Researcher: The surface the binder covers is a patch of loops, bordered by strand and helix, on a GNAT-family acetyltransferase from Saccharopolyspora. The binder is a nanobody, numbered sequentially along its chain.

Target: MTITIEPASPDSAPAQRLLQALHTEQIELYGHADPAEAVIAEFTPPHGVFLLAYFEKEPVGCGGIRTFARGVAEVRKMFVRPDQRGSGIGRRILADLEKFAADPELIGAKRIRLETGIRNTSAIGLYDSSGYAAIDSYVPGRTEVNVAREKQIG

Starting nanobody: QVQLVESGGGSVQAGGSLRLSCAASGNTYSLKYMGWFRQGPGKEREGVASIFLKYGITYYTDSVKGRFTISQDNAKNTIYLQMNSLKPEDTAMYFCAGMATVDPLSLKPELYDYWGRGTQVTVSS

Modelled complex:
């Protein structure tokens, strides 16, 4: 079974389909969601990159990395289709995002951070097993619904 | 100093195809983005497609998505624009451009440092 991961524009058709699916899932789980549209500039070199994962030419997952602050990158827009979960796709996307975050021609980050829903135990498990540590929540107004993680990469 | 030379322009019937080439020479290692731009009669130059050379990430203006494909040959310092399903509205002088300073607004002509002389594309109905 072959999974391929490649950079793509967040406004490409496959990216938009996955971002819309993420948005819909967030509405169902939390009653609201960030806008489905990714800010293209945030996920475009040098400020960031967006990745698509394909299973035999079908888009099955995505994730983005963006500049958060000097030396700090942020993971955003992580999504794997429900029927493809549990096969390590999310871990592979995350590993590639970390490589892009560290690239000095892109973000050149020393640390990567993220927030995820407190009930999203599979995502929390992914980050914890990937070397991320708990930090205080940093998105205003979300401390009761989100948890935050951070990893040193340089 | 970078020099850019376009080729492949010409006349074609609507619905037809053309492939443009742009060969870069000189200090090509300084280039981070390359792109294709076009200017129709009496119009401002507009971005068509761009590519971030290190990772091959491509960007397109809405009017050409699904019809045009930008690509690169790393070994030859050359980019291409495959133009399919051409329309009379695609008639323009097409320019190759290179950006040394990285900027995410890679379809904005004012951010590009180096320019070719252009190649004419004419699409008749």
């Amino acid at each position: 079974m072959t999974i391929t991961i490649e950079p793509a524009s967040p406004d490409s058709a496959p990216a938009q389909r996955l971002l819309q699916a993420l948005h819909t899932e967030q509405i169902e789980l939390y009653g609201h969601a960030d806008p489905a549209e990714a800010v293209i500039a945030e996920f475009t070199p040098p400020h960031g990159v967006f990745l698509l994962a394909y299973f035999e030419k079908e888009p099955v997952g995505c994730g983005g990395i963006r500049t958060f602050a000097r030396g700090v990158a942020e993971v955003r827009k992580m999504f794997v289709r429900p029927d493809q979960r549990g096969s390590g796709i999310g871990r592979r996307i995350l590993a590639d995002l970390e490589k892009f975050a560290a690239d000095p021609e892109l973000i050149g980050a020393k640390r990567i951070r993220l927030e995820t829903g407190i009930r999203n135990t599979s995502a929390i498990g992914l980050y914890d097993s990937s070397g991320y540590a708990a930090i205080d929540s940093y998105v205003p107004g979300r401390t009761e619904v989100n948890v935050a993680r951070e990893k040193q990469i340089g | 100093q970078v020099q850019l030379v376009e080729s492949g322009g010409g006349s074609v019937q609507a619905g037809g195809s053309l492939r443009l080439s742009c060969a870069a020479s000189g200090n090509t290692y300084s280039l981070k983005y390359m792109g294709w731009f076009r200017q129709g009669p009496g119009k401002e130059r507009e971005g068509v497609a761009s590519i971030f050379l290190k990772y091959g990430i491509t960007y397109y203006t809405d009017s050409v998505k699904g019809r045009f494909t930008i690509s690169q040959d790393n070994a030859k310092n050359t980019i291409y624009l495959q133009m399919n399903s051409l329309k009379p509205e695609d008639t323009a002088m097409y320019f190759c451009a290179g950006m040394a300073t990285v900027d995410p607004l890679s379809l904005k002509p004012e951010l590009y440092d180096y320019w070719g002389r252009g190649t004419q594309v004419t699409v008749s109905s």

Modeller: Every structure and every change in binding here is computed, not measured. The starting nanobody has no reliable placement on the target.

Researcher: How do the CDR2 mutations F52L and Y55L look for binding?

Modeller: Poor; predicted binding deteriorates. Two aromatic rings give way to leucines, but neither design docks convincingly, so contacts can't explain it. The start remains the running best.

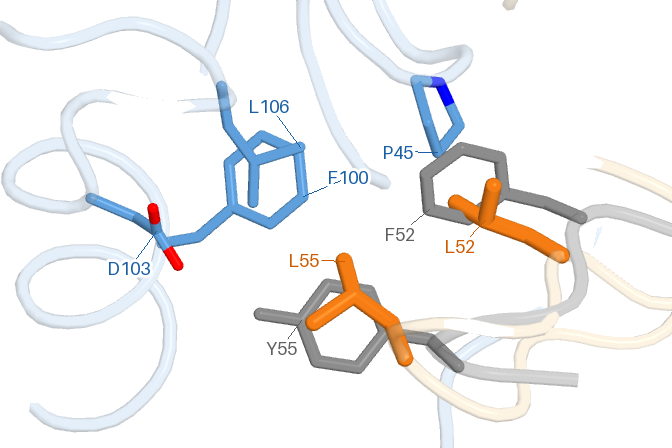
F52L and Y55L with target P45, F100, D103 and L106; old side chains are gray, new ones orange and target residues blue. Dashes in these pictures mark polar contacts in a single prediction; a bond that most other predictions lack is treated as absent in the text.

Researcher: Label the F52Y variant as gain, loss or neutral.

Modeller: A predicted gain, and the new running best. A credible complex appears, with Y52 against the target's P45 and L106. The added hydroxyl may suit a partly exposed site, though no hydrogen bond accounts for the gain.

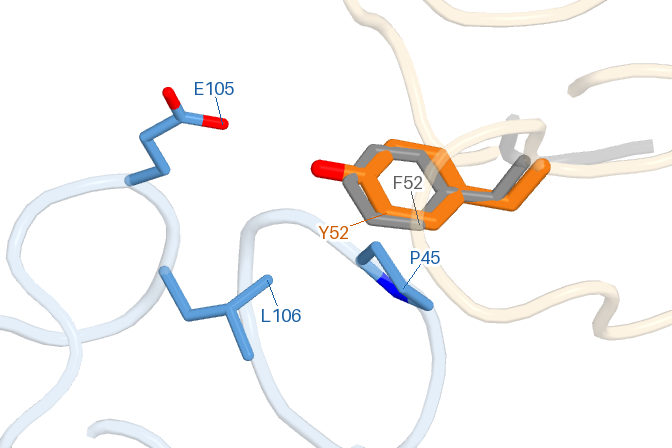
F52Y with target P45, E105 and L106.

Researcher: Tighter or looser after K54R, also in CDR2?

Modeller: Looser, by prediction. K54 forms salt bridges with the target's D103 and E105, and with arginine the placement becomes uncertain. Since the charge is preserved, lysine's slimmer tip probably fits this acidic pair better. K54 stays.

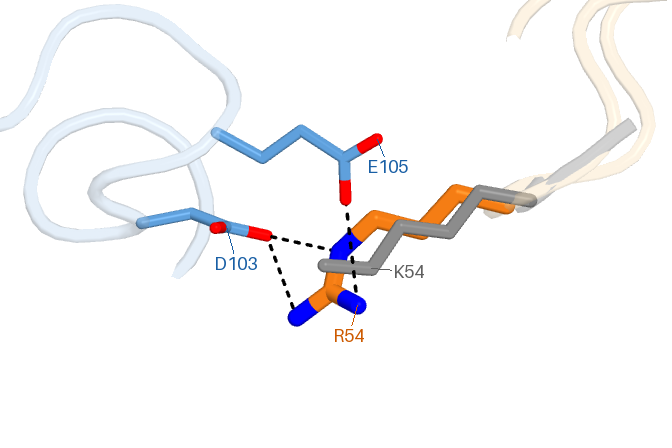
K54R with target D103 and E105.

Researcher: How does V102N in CDR3 look?

Modeller: Promising: modelled binding improves, and N102 is carried forward. Both side chains rest against the target's P46, so that contact doesn't explain it. A polar amide may be more comfortable near the target's acidic loop.

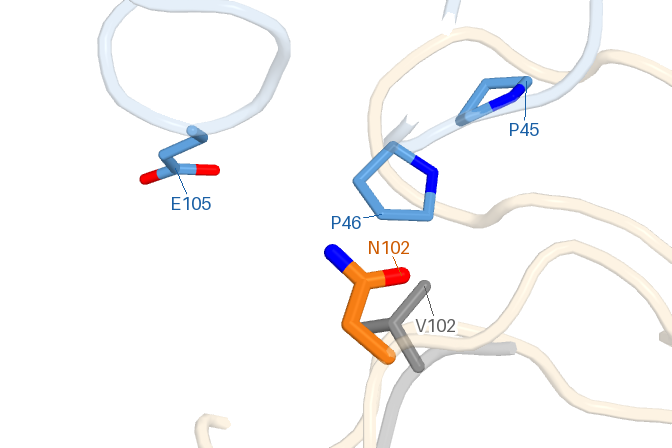
V102N with target P45, P46 and E105.

Researcher: Gain, loss or neutral for Y55R?

Modeller: A large predicted loss, so Y55 stays. Its ring lies against the target's F100 and L106, and it hydrogen-bonds to target D103. With arginine, no dependable complex forms. A positive charge apparently can't replace a ring on that hydrophobic patch, even with an acid nearby.

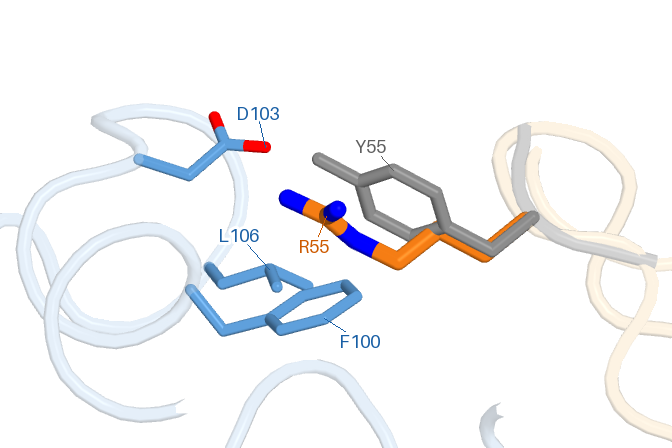
Y55R, laid onto the earlier design's pose, with target F100, D103 and L106.

Researcher: Tighter or looser after T28V and Y33F in CDR1?

Modeller: Looser in the model, and both are dropped. Position 28 makes no lasting contact either way. Y33 hydrogen-bonds to the backbone of target P45, whereas F33 only grazes T44 and P45. The missing hydroxyl is the likely cause, though it isn't tested alone.

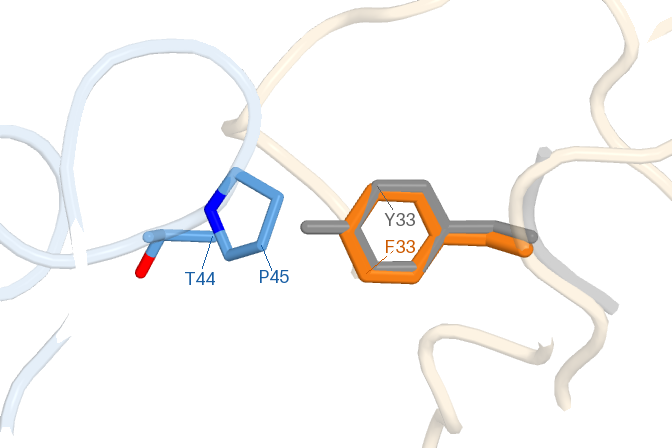
Y33F with target T44 and P45.

Researcher: How does Y33M look?

Modeller: Very poor; predicted binding falls sharply, and Y33 stays. Methionine has neither the ring nor the hydroxyl for reaching the backbone of target P45, which may be why the nanobody no longer settles in place.

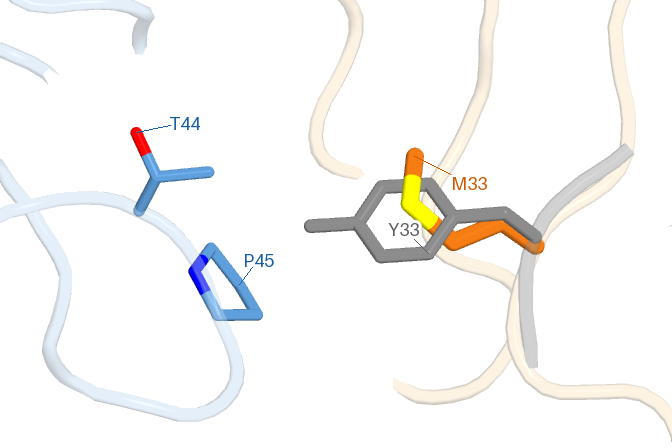
Y33M with target T44 and P45.

Researcher: Label the variant with I57V in CDR2 and D103E and P104Y in CDR3.

Modeller: A large computed loss; none is kept. I57 nestles against target P7, A8 and P45, and P104 against A41, T44, P46 and H47. The binder's D103 just brushes P45 and P46. The variant has no trustworthy placement. Shrinking one well-packed residue and enlarging another could each hurt, but the blame can't be divided.

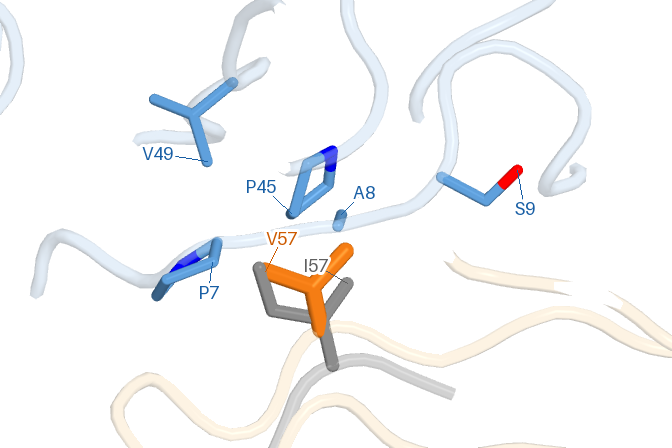
I57V with target P7, A8, S9, P45 and V49.

Researcher: Tighter or looser with Y33F, Y52L and Y55F?

Modeller: Much looser, as predicted, so the tyrosines stay. The mutations remove the hydroxyls that bond to the target's P45 backbone and D103, plus the ring against P45 and L106. The docking turns unreliable, perhaps from their combined effect.

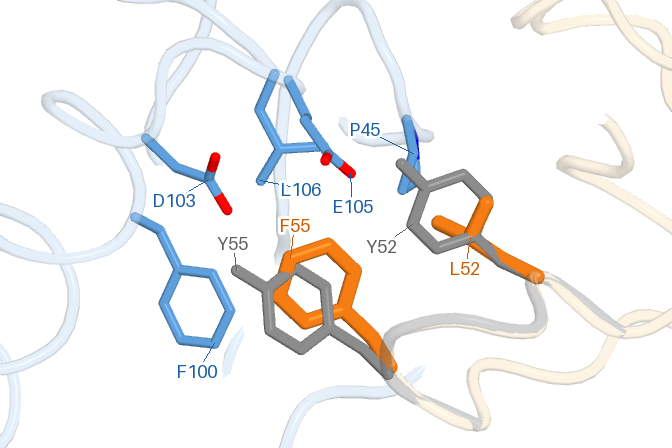
Y55F and Y52L, laid onto the earlier design's pose, with target P45, F100, D103, E105 and L106.

Researcher: How do T58P in CDR2 and L105Y in CDR3 look?

Modeller: Promising: expected binding improves, and both join the running best. Position 58 skims target S9 before and after. L105 has no persistent contact, but Y105 reaches target A41. That extra packing may help, as may proline stiffening CDR2; neither is isolated.

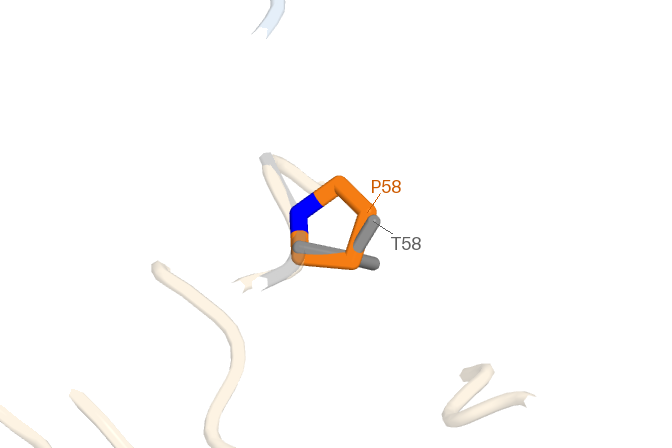
T58P, with no target residue close enough to draw.

Researcher: Gain, loss or neutral for the binder's D103Q?

Modeller: A predicted loss, so it isn't adopted here. Either residue only brushes target P45 and P46, but the neighbours suffer. N102 loses a hydrogen bond it makes in the running best, to the backbone of target E105, and P104 loses contact with A41 and P46. In this setting, aspartate may help shape CDR3.

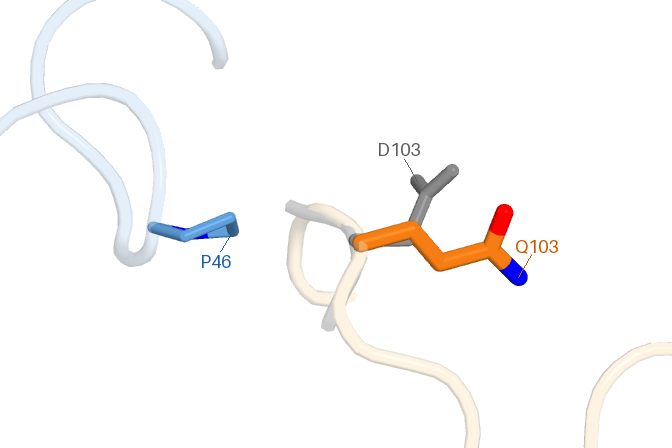
Binder D103Q with target P46.

Researcher: Tighter or looser after Y33W with T101K and D103Q in CDR3?

Modeller: Looser, the model says, and the running best stands. W33 leans on target T44 and P45 but lacks tyrosine's backbone hydrogen bond. Position 101 stays out of steady contact, and 103 stays marginal. P104 also parts from target A41 and T44, and Y105 from A41, so the damage may be shared between the loops.

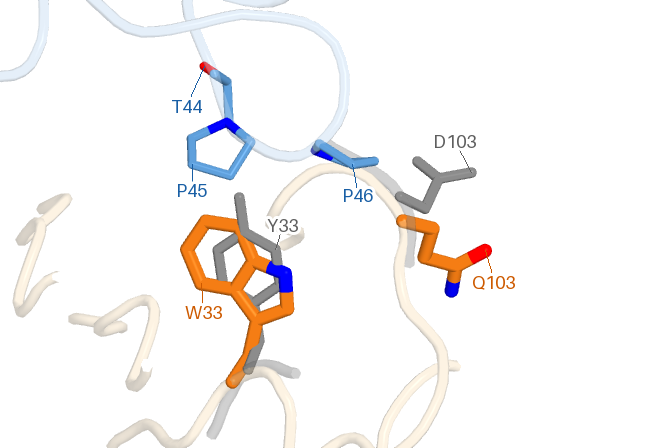
Y33W and D103Q with target T44, P45 and P46.

Researcher: How does K108R in CDR3 look?

Modeller: Unremarkable, with predicted binding about unchanged. The charge is conserved, and neither side chain holds on to the target. K108 stays.

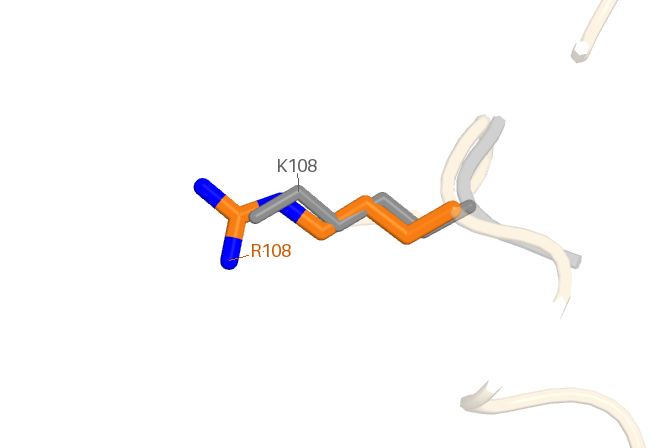
K108R, with no target residue close enough to draw.

Researcher: Label the Y52G variant.

Modeller: A large modelled loss, so Y52 stays. Glycine removes the side chain that covers target P45 and L106, and the complex becomes doubtful. A gap there, or a floppier CDR2, could be responsible.

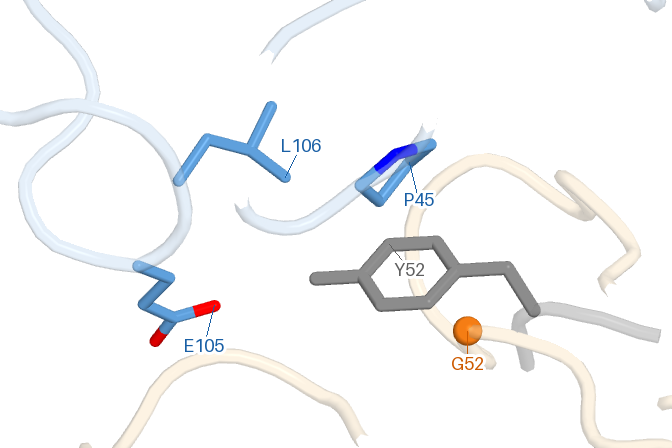
Y52G with target P45, E105 and L106.

Researcher: Tighter or looser after I57F and N102M?

Modeller: Predicted to be looser; neither is kept. F57 retains target P7 but trades A8 and P45 for V49, L51 and F100. M102 touches target P45, P46 and E105, without asparagine's backbone hydrogen bond. Elsewhere, the binder's K32 and Y52 gain contacts with E105, and P58 with P7. The larger side chains seem to shift the interface, and new contacts needn't mean a better fit.

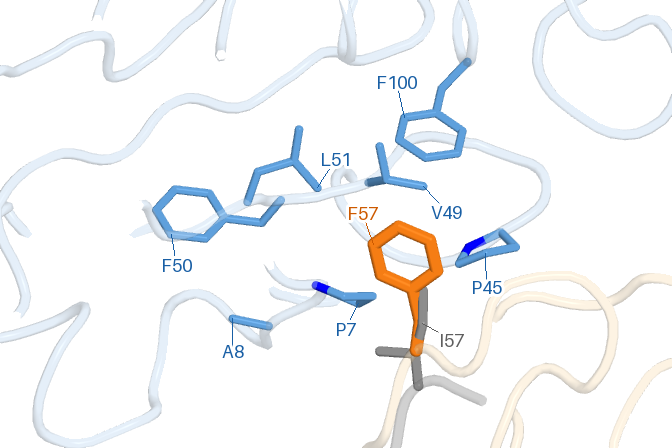
I57F with target P7, A8, P45, V49, F50, L51 and F100.

Researcher: How do Y29S in CDR1 and D103Q and S106P in CDR3 look?

Modeller: Promising: computed binding improves, and all three are carried forward. Position 29 has no steady contact either way, and 103 still just brushes target P45 and P46. Unlike serine, P106 sits against target T44, although N102 again loses its hydrogen bond. Since D103Q alone is unfavorable, proline's packing and rigidity may compensate, but Y29S could also contribute.

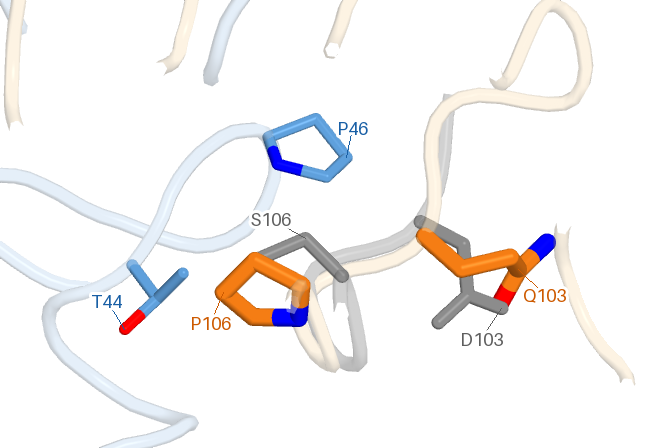
D103Q and S106P with target T44 and P46.

Researcher: Which design is best overall?

Modeller: That last variant, predicted to bind far better than the start, with a confidently modelled interface. It carries Y29S, F52Y, T58P, V102N, D103Q, L105Y and S106P.

Final nanobody: QVQLVESGGGSVQAGGSLRLSCAASGNTSSLKYMGWFRQGPGKEREGVASIYLKYGIPYYTDSVKGRFTISQDNAKNTIYLQMNSLKPEDTAMYFCAGMATNQPYPLKPELYDYWGRGTQVTVSS

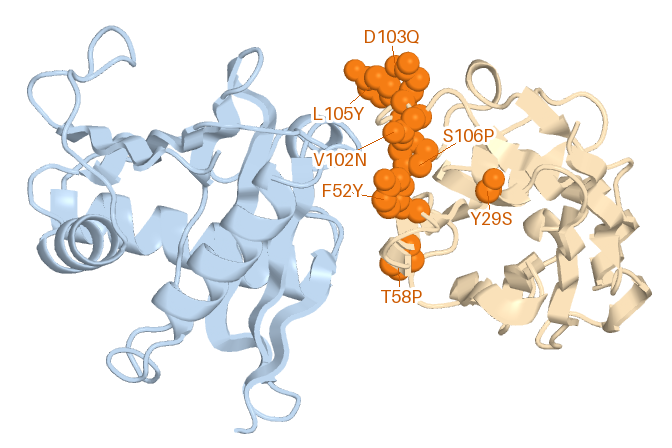
The final complex, target pale blue and binder pale orange, with side chains that differ from the start as orange spheres.

Researcher: What does this target want from a binder?

Modeller: The predictions favor tyrosines at binder positions 33, 52 and 55: one bonding to the target's P45 backbone, one covering P45 and L106, and one meeting F100, L106 and D103. They favor lysine at 54 for the target's D103 and E105. In the final model, binder K32 also pairs with E105, and framework K65 with D11, though neither is varied.

Shape matters too. The preferred design has I57 against target P7, A8 and P45, and Y59 against S9 and T44. In CDR3, asparagine at 102, prolines at 104 and 106 and tyrosine at 105 together cover the target's A41, T44, P46 and H47.

The predictions argue against replacing the three key tyrosines, against arginine at 54, and against D103Q on its own. Resizing I57 or P104 also looks risky, though that evidence comes only from combined mutations.